# Substitutions in a nanobody against a cytochrome c oxidase copper chaperone

The target is a metazoan cytochrome c oxidase copper chaperone.

Target sequence: MGQSNEKQESSSEAQPQEGDKKLKPCCACPETKKIRDACIMENGEEACLAQINAHKDCMRKLGFKV

Starting nanobody, numbered sequentially: QVQLVESGGGLVQAGGTLKLSCAASGSLSSFSAMAWYRQAPGKQRELVASIIGDDLTKYADSVKGRFTISKDNAENTLYLRMNSLKPEDTAVYYCKALRWKGFRLPSYWGQGTQVTVSS

In silico complex, binder last:
Amino acid sequence: MGQSNEKQESSSEAQPQEGDKKLKPCCACPETKKIRDACIMENGEEACLAQINAHKDCMRKLGFKV
Amino acid sequence: QVQLVESGGGLVQAGGTLKLSCAASGSLSSFSAMAWYRQAPGKQRELVASIIGDDLTKYADSVKGRFTISKDNAENTLYLRMNSLKPEDTAVYYCKALRWKGFRLPSYWGQGTQVTVSS
């Protein structure tokens, strides 16, 4: 079956780093999250790709696989 | 499933006050944002007020100073207090919520409650 040896690689870990640091995806990066949510409320998701991507970028810097 | 049910609309004279309620099934903490929209006859639906998280509020210019959005997480209810009502506030008012679901924010709408402001 074609499950996912490549996805296996992304199963890295392990908690994101420290700094105390076990952040949940719902709650990490609160500044970009608020900007994303406000944009989506006002304009719909398709008009907010930049804000969505900025939040994803922040999440990736914390070690989330997005 | 998510259900949003508006209430509190009605007929009121200009200058009057109404408080709209939107009761949600499930916890309000699962909603990333909530808002009130309205649609007057012959017009497109427009955003009236929004609350992002628990504390970031925004208002359409036409209602600033007259309307207040709030929510009560314990009652799972979103509110819109409308003061100094004008005939141009006549519309069907809709509750909207964005629910967090992974990295997507599907939206949900209520069925609407009619507000009629007589001159």

All structures and binding effects described here come from computational prediction, not from laboratory measurement.

1. The first variant has methionine in place of Ile52, a CDR2 residue that rests against target Lys34, Asp37 and Ala38. Judged against the starting design, which serves as the reference, it confers diminished predicted binding. No reliable binding pose emerges. A compact, branched side chain may suit this helical surface better than a long, flexible one.

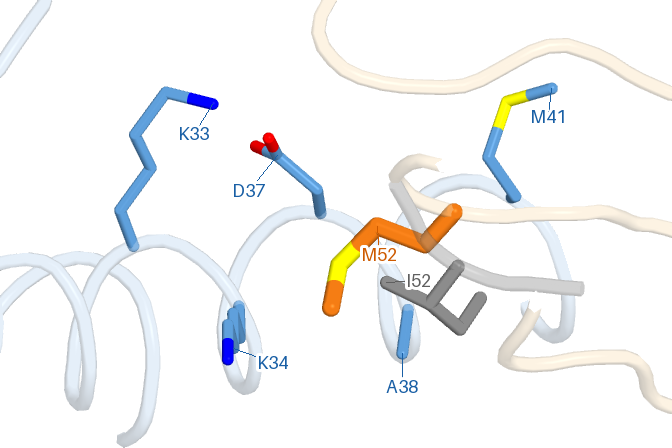
Methionine in place of Ile52 near target Lys34, Asp37 and Ala38, with the old side chain gray, the new one orange and target residues blue. Only one of the repeated predictions is pictured each time, with dashes for its possible hydrogen bonds; the text follows the consensus of the predictions, so the two can differ.

2. Isoleucine replaces Asp55 in CDR2, which pairs with target Lys34, and glycine replaces Leu105 in CDR3, which touches target Arg36. Owing to these substitutions, the modelled complex weakens. Its geometry is uncertain. Isoleucine cannot form the salt bridge and glycine has no side chain to pack, so either could be responsible.

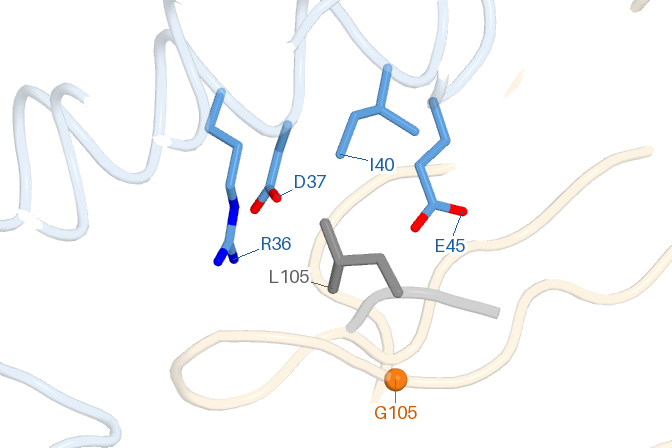
Glycine in place of Leu105, with target Arg36, Asp37, Ile40 and Glu45.

3. Methionine in place of Ile52 returns, now with alanine in place of Leu98, a CDR3 residue lying against target Ile40 and Met41. This variant is predicted to bind less avidly than the reference. It has no dependable pose. Alanine would cover less of the hydrophobic patch, but Met52 is unfavorable by itself, so the cost of Ala98 is unknown.

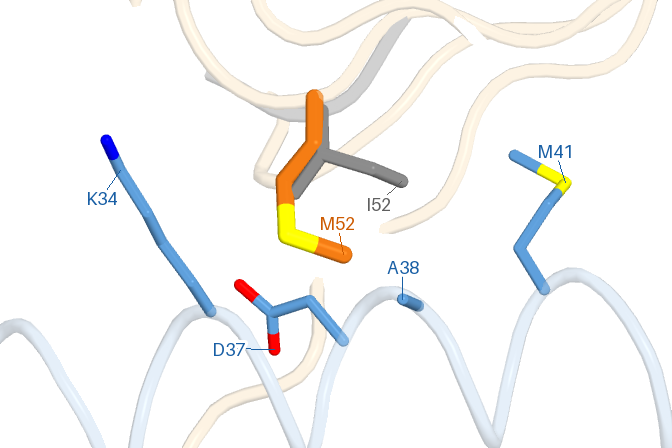
Methionine in place of Ile52, laid onto the earlier design's pose beside target Lys34, Asp37, Ala38 and Met41.

4. Valine replaces Ser32 in CDR1, which hydrogen-bonds to target Lys33 and Asp37. Phenylalanine replaces Lys96 in CDR3, which touches target Met41 and hydrogen-bonds to its backbone. Against the reference, the pair confers greatly diminished predicted binding. The nanobody cannot be placed with confidence. Neither new side chain can hydrogen-bond, a plausible cause, though their effects cannot be separated.

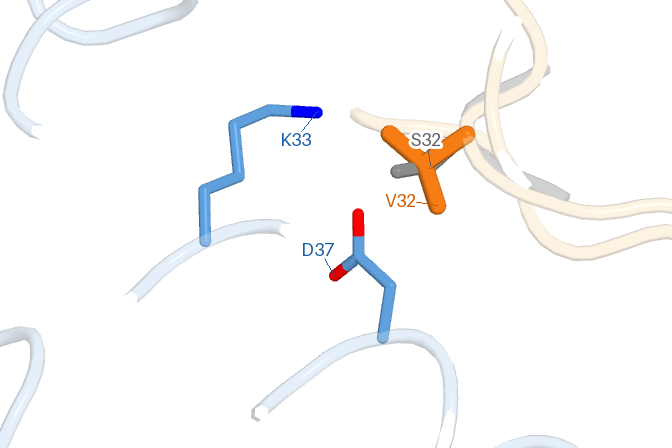
Valine in place of Ser32, laid onto the earlier design's pose beside target Lys33 and Asp37.

5. Isoleucine replaces Lys58 in CDR2, a salt-bridge partner of target Glu42, and aspartate replaces Gly102 in CDR3, which has no steady target contact. With these substitutions the modelled complex strengthens, and the variant becomes the reference. Ile58 only grazes target Ala38, and Asp102 makes no lasting contact. The pose shifts: binder Tyr37 and Ser50 now pack against target Met41 and binder Ala33 against target Asp37, while binder Phe103 leaves target Met59. Closer seating around Met41 may outweigh the lost salt bridge, but neither substitution can be credited alone.

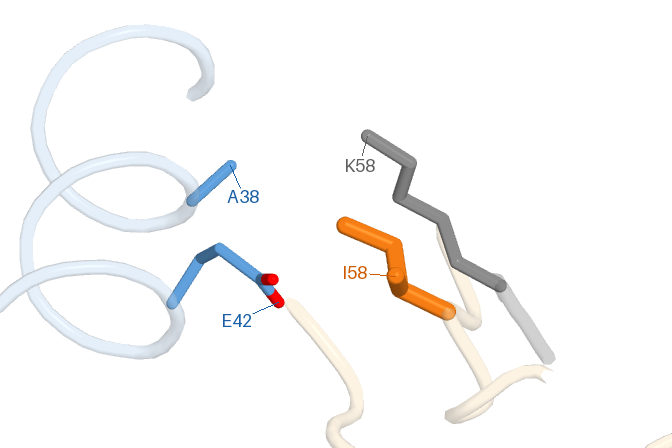
Isoleucine in place of Lys58, with target Ala38 and Glu42.

6. Glutamine takes the place of Ser107, a CDR3 residue with no consistent partner on the target. The variant is expected to bind about as well as the reference and is not carried forward. Gln107 reaches target Glu45 with a hydrogen bond, while binder Ser32 loses one to target Lys33. The two changes may offset each other.

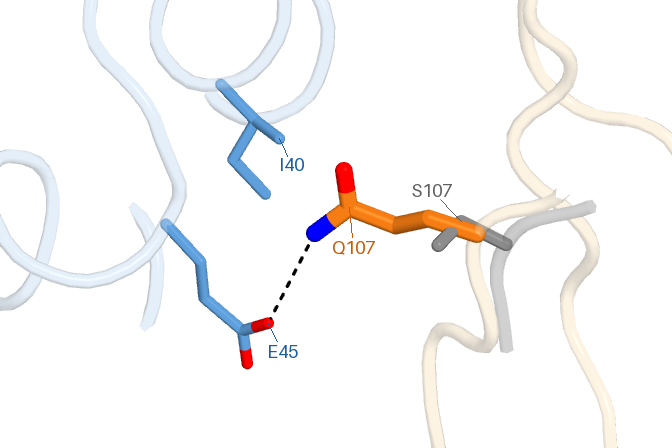
Glutamine in place of Ser107, with target Ile40 and Glu45.

7. Phenylalanine replaces Ile52, which lies on target Lys34, Asp37 and Ala38, and glutamine replaces Asp55, the charged partner of that lysine. Compared with the reference, they confer much poorer predicted binding. No trustworthy pose results. The ring may be too bulky for the site, and the lost charge could contribute.

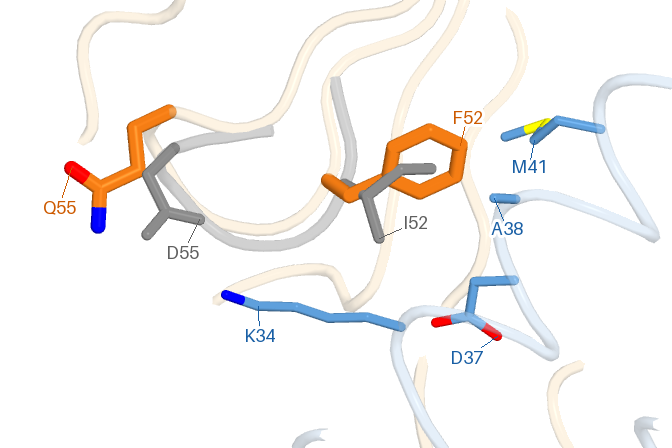
Phenylalanine in place of Ile52 and glutamine in place of Asp55, laid onto the earlier design's pose beside target Lys34, Asp37, Ala38 and Met41.

8. Tyrosine replaces both Ser32, hydrogen-bonded to target Lys33 and Asp37, and Lys96, which rests on target Met41. Owing to the pair, the modelled complex weakens sharply. The binding arrangement is unresolved. Tyrosine offers a hydroxyl, but on a large ring that may crowd either site.

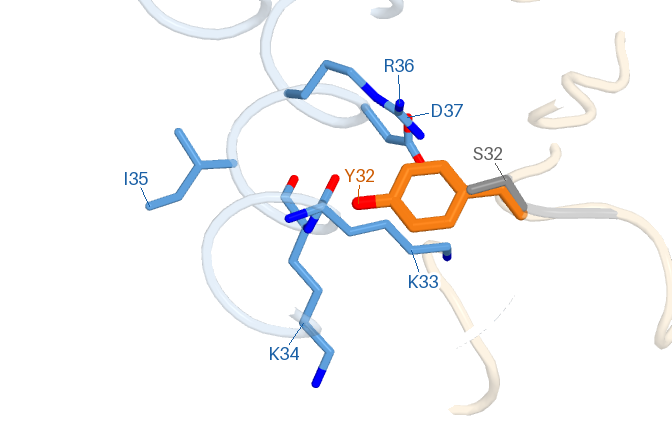
Tyrosine in place of Ser32, laid onto the earlier design's pose beside target Lys33 through Asp37.

9. Threonine stands in place of Leu98, which in the reference spans target Asp37, Ile40 and Met41. This variant is predicted to bind far less avidly. It yields no convincing pose. Because the substitution is made alone, it points to a need at position 98 for hydrophobic bulk that a short, polar side chain cannot supply.

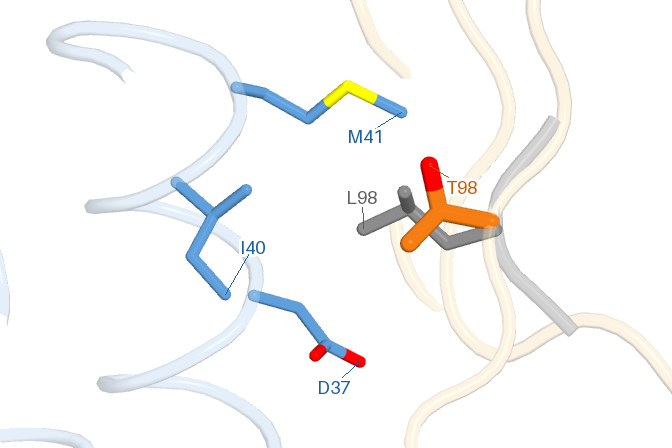
Threonine in place of Leu98, laid onto the earlier design's pose beside target Asp37, Ile40 and Met41.

10. Isoleucine replaces Met34 in CDR1, which just brushes target Met41, and valine replaces Lys96, which packs against the same residue. Judged against the reference, they confer greatly diminished predicted binding. The pose is again uncertain. Valine may lack the reach of lysine, or Ile34 may disturb the nanobody's core. Every variant lacking Lys96 has fared poorly, though always with a second substitution.

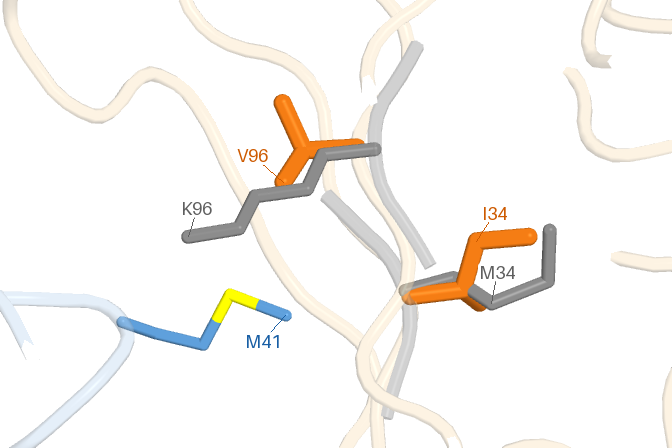
Valine in place of Lys96 and isoleucine in place of Met34, with target Met41.

11. Glutamate takes the place of Arg99, a CDR3 residue without steady target contact. Owing to this charge reversal, the modelled complex strengthens, and the variant becomes the reference. Glu99 also finds no stable partner, and binder Leu98 loses its contact with target Met41. The contacts do not explain the gain, which might reflect loop shape or longer-range electrostatics.

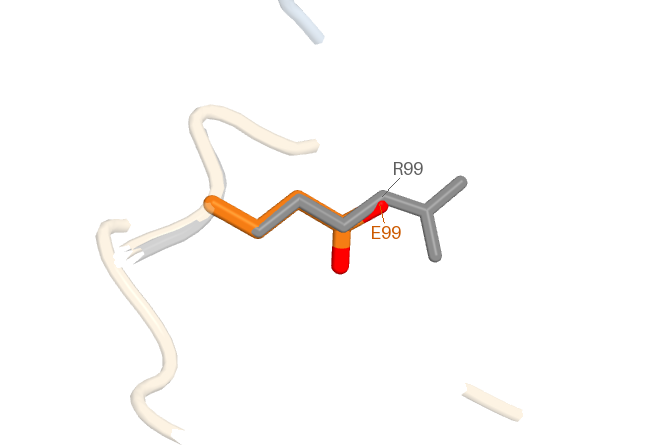
Glutamate in place of Arg99, with the old binder laid onto the new pose and no target residue close enough to draw.

12. Serine replaces Gly53 in CDR2, which lightly touches target Lys33, and arginine replaces Pro106 in CDR3, which has no regular contact. The variant is predicted to bind more avidly than the reference and succeeds it. Ser53 packs against target Lys34, while Arg106 remains unengaged. Binder Leu98 regains target Met41, and binder Trp100 gains packing on target Ile40 and a hydrogen bond to target Asp37. Binder Ser32 gives up hydrogen bonds to target Lys33 and Arg36. A closer fit of CDR3 may underlie the gain, and either substitution could produce it.

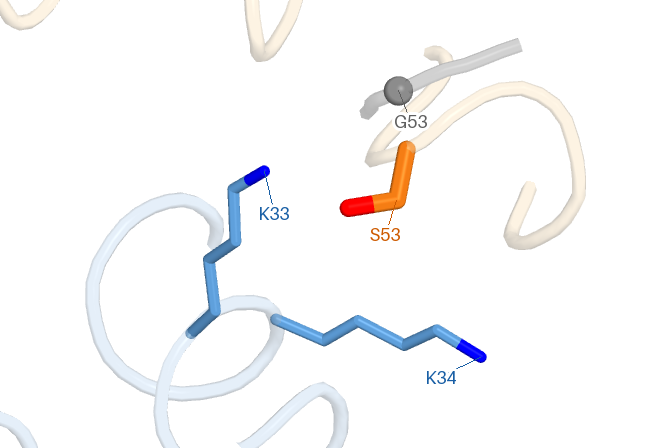
Serine in place of Gly53, with target Lys33 and Lys34.

13. Alanine replaces Ser32, which still hydrogen-bonds to target Asp37, and glutamate replaces Asp102, which has no steady contact. Relative to the reference, they confer diminished predicted binding. Ala32 merely skims target Asp37, and Glu102 gains no partner. Binder Ala33 picks up target Met41, but binder Leu47 loses it, and binder Leu98 and Trp100 lose target Asp37 and Ile52, respectively. The missing serine hydroxyl is the likelier cause, although it is not tested alone.

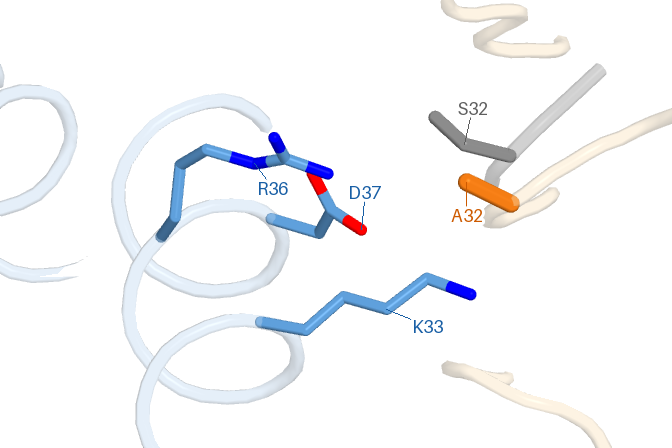
Alanine in place of Ser32, with target Lys33, Arg36 and Asp37.

14. Glutamate again replaces the unengaged Asp102, this time with isoleucine in place of Phe103, a CDR3 residue lying on target Met59 and Val66. The modelled complex stays about as strong as before, and the reference is kept. Ile103 retains target Val66 and trades Met59 for Lys56, suggesting that this site does not require an aromatic ring. Glu102 still makes no steady contact, and its apparent tolerance adds to the suspicion on Ala32 in the preceding variant.

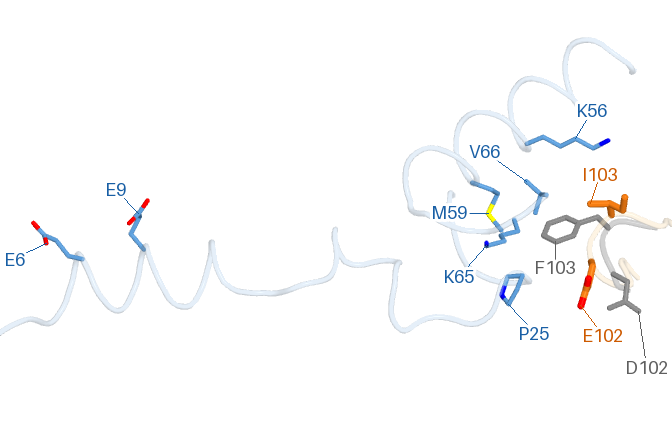
Isoleucine in place of Phe103 and glutamate in place of Asp102, with target residues including Lys56, Met59 and Val66.

15. Glutamine replaces Asp55, the salt-bridge partner of target Lys34, and isoleucine replaces Leu98, which covers target Asp37, Ile40 and Met41. The variant is expected to bind about as well as the reference, which remains unchanged. Gln55 hydrogen-bonds to Lys34, and Ile98 keeps Asp37 and Met41 but not Ile40. Target Met41 gains binder Ala33 and loses packing from binder Tyr37 and Leu47. Each substitution seems to preserve enough of the original chemistry, which makes Phe52 the likelier problem in variant 7.

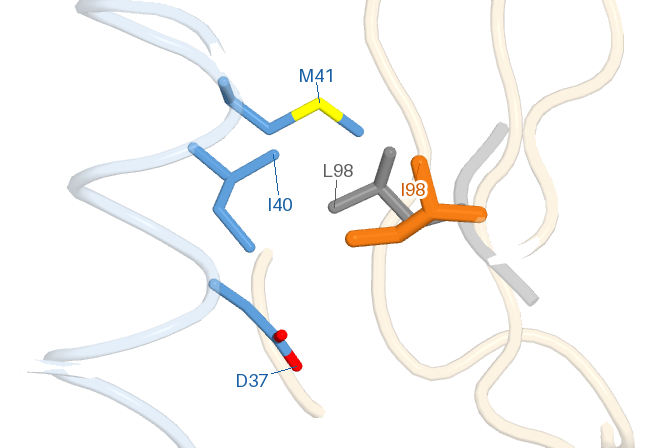
Isoleucine in place of Leu98, with target Asp37, Ile40 and Met41.

16. Arginine takes the place of Leu105, which now lies against target Ile40 and Glu45. Judged against the reference, it confers diminished predicted binding. Arg105 keeps both contacts and adds a salt bridge to Glu45. However, binder Tyr37 and Leu47 stop packing on target Met41, which binder Ala33 now touches, and binder Trp100 leaves target Ile52. Similar shifts at Met41 are tolerated in variant 15, so the cost may lie in the lost tryptophan contact or in placing a charge beside hydrophobic Ile40.

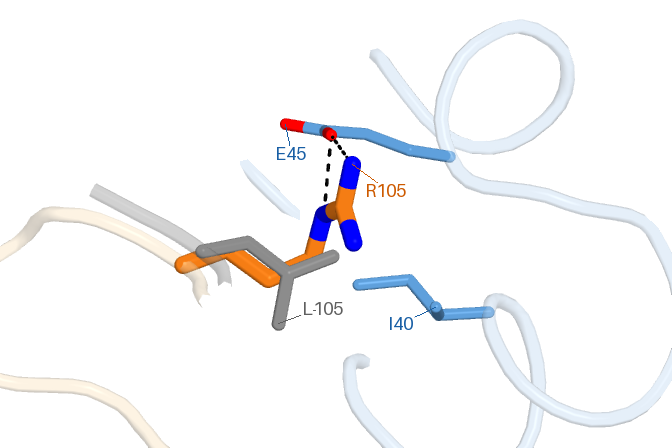
Arginine in place of Leu105, with target Ile40 and Glu45.

The best design overall is variant 12, predicted to bind far better than the start and with a confidently modelled interface. It carries Ser53, Ile58, Glu99, Asp102 and Arg106.

Final sequence: QVQLVESGGGLVQAGGTLKLSCAASGSLSSFSAMAWYRQAPGKQRELVASIISDDLTIYADSVKGRFTISKDNAENTLYLRMNSLKPEDTAVYYCKALEWKDFRLRSYWGQGTQVTVSS

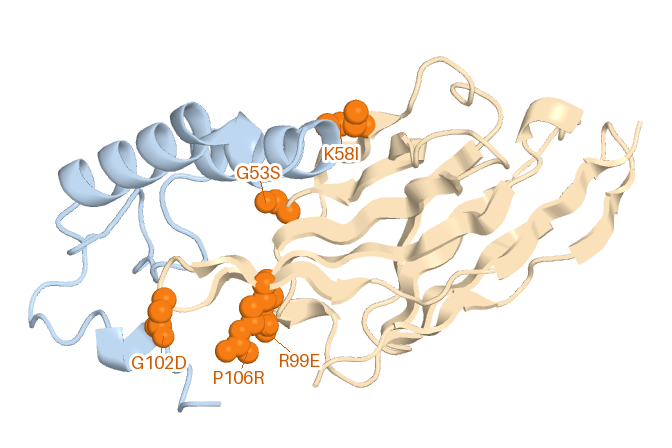
The whole final complex, with the target pale blue, the binder pale orange and side chains that differ from the start as orange spheres.

The predictions favor a binder that encloses target Met41 and Ile40. Binder Ala35, Tyr37, Leu47, Lys96 and Leu98 surround the methionine, with Tyr37 hydrogen-bonded to its backbone, while Leu98, Trp100 and Leu105 cover the isoleucine. Position 98 appears to need a sizeable aliphatic side chain, either leucine or isoleucine. Lysine is the safest choice at 96, leucine at 105 and isoleucine at 52. Position 103 accepts either phenylalanine or isoleucine against target Val66.

Beside this hydrophobic center, the models favor hydrogen bonds to target Asp37 from a small serine at 32 and from Trp100. They also favor a polar partner for target Lys34 at 55, whether aspartate or glutamine. They disfavor threonine at 98, methionine and probably aromatic bulk at 52, and arginine at 105. Salt bridges are a poor guide here: the one to target Glu42 is dispensable, and a new one to target Glu45 accompanies weaker predicted binding. Positions without direct contact also deserve attention, as the predicted gain from Glu99 shows.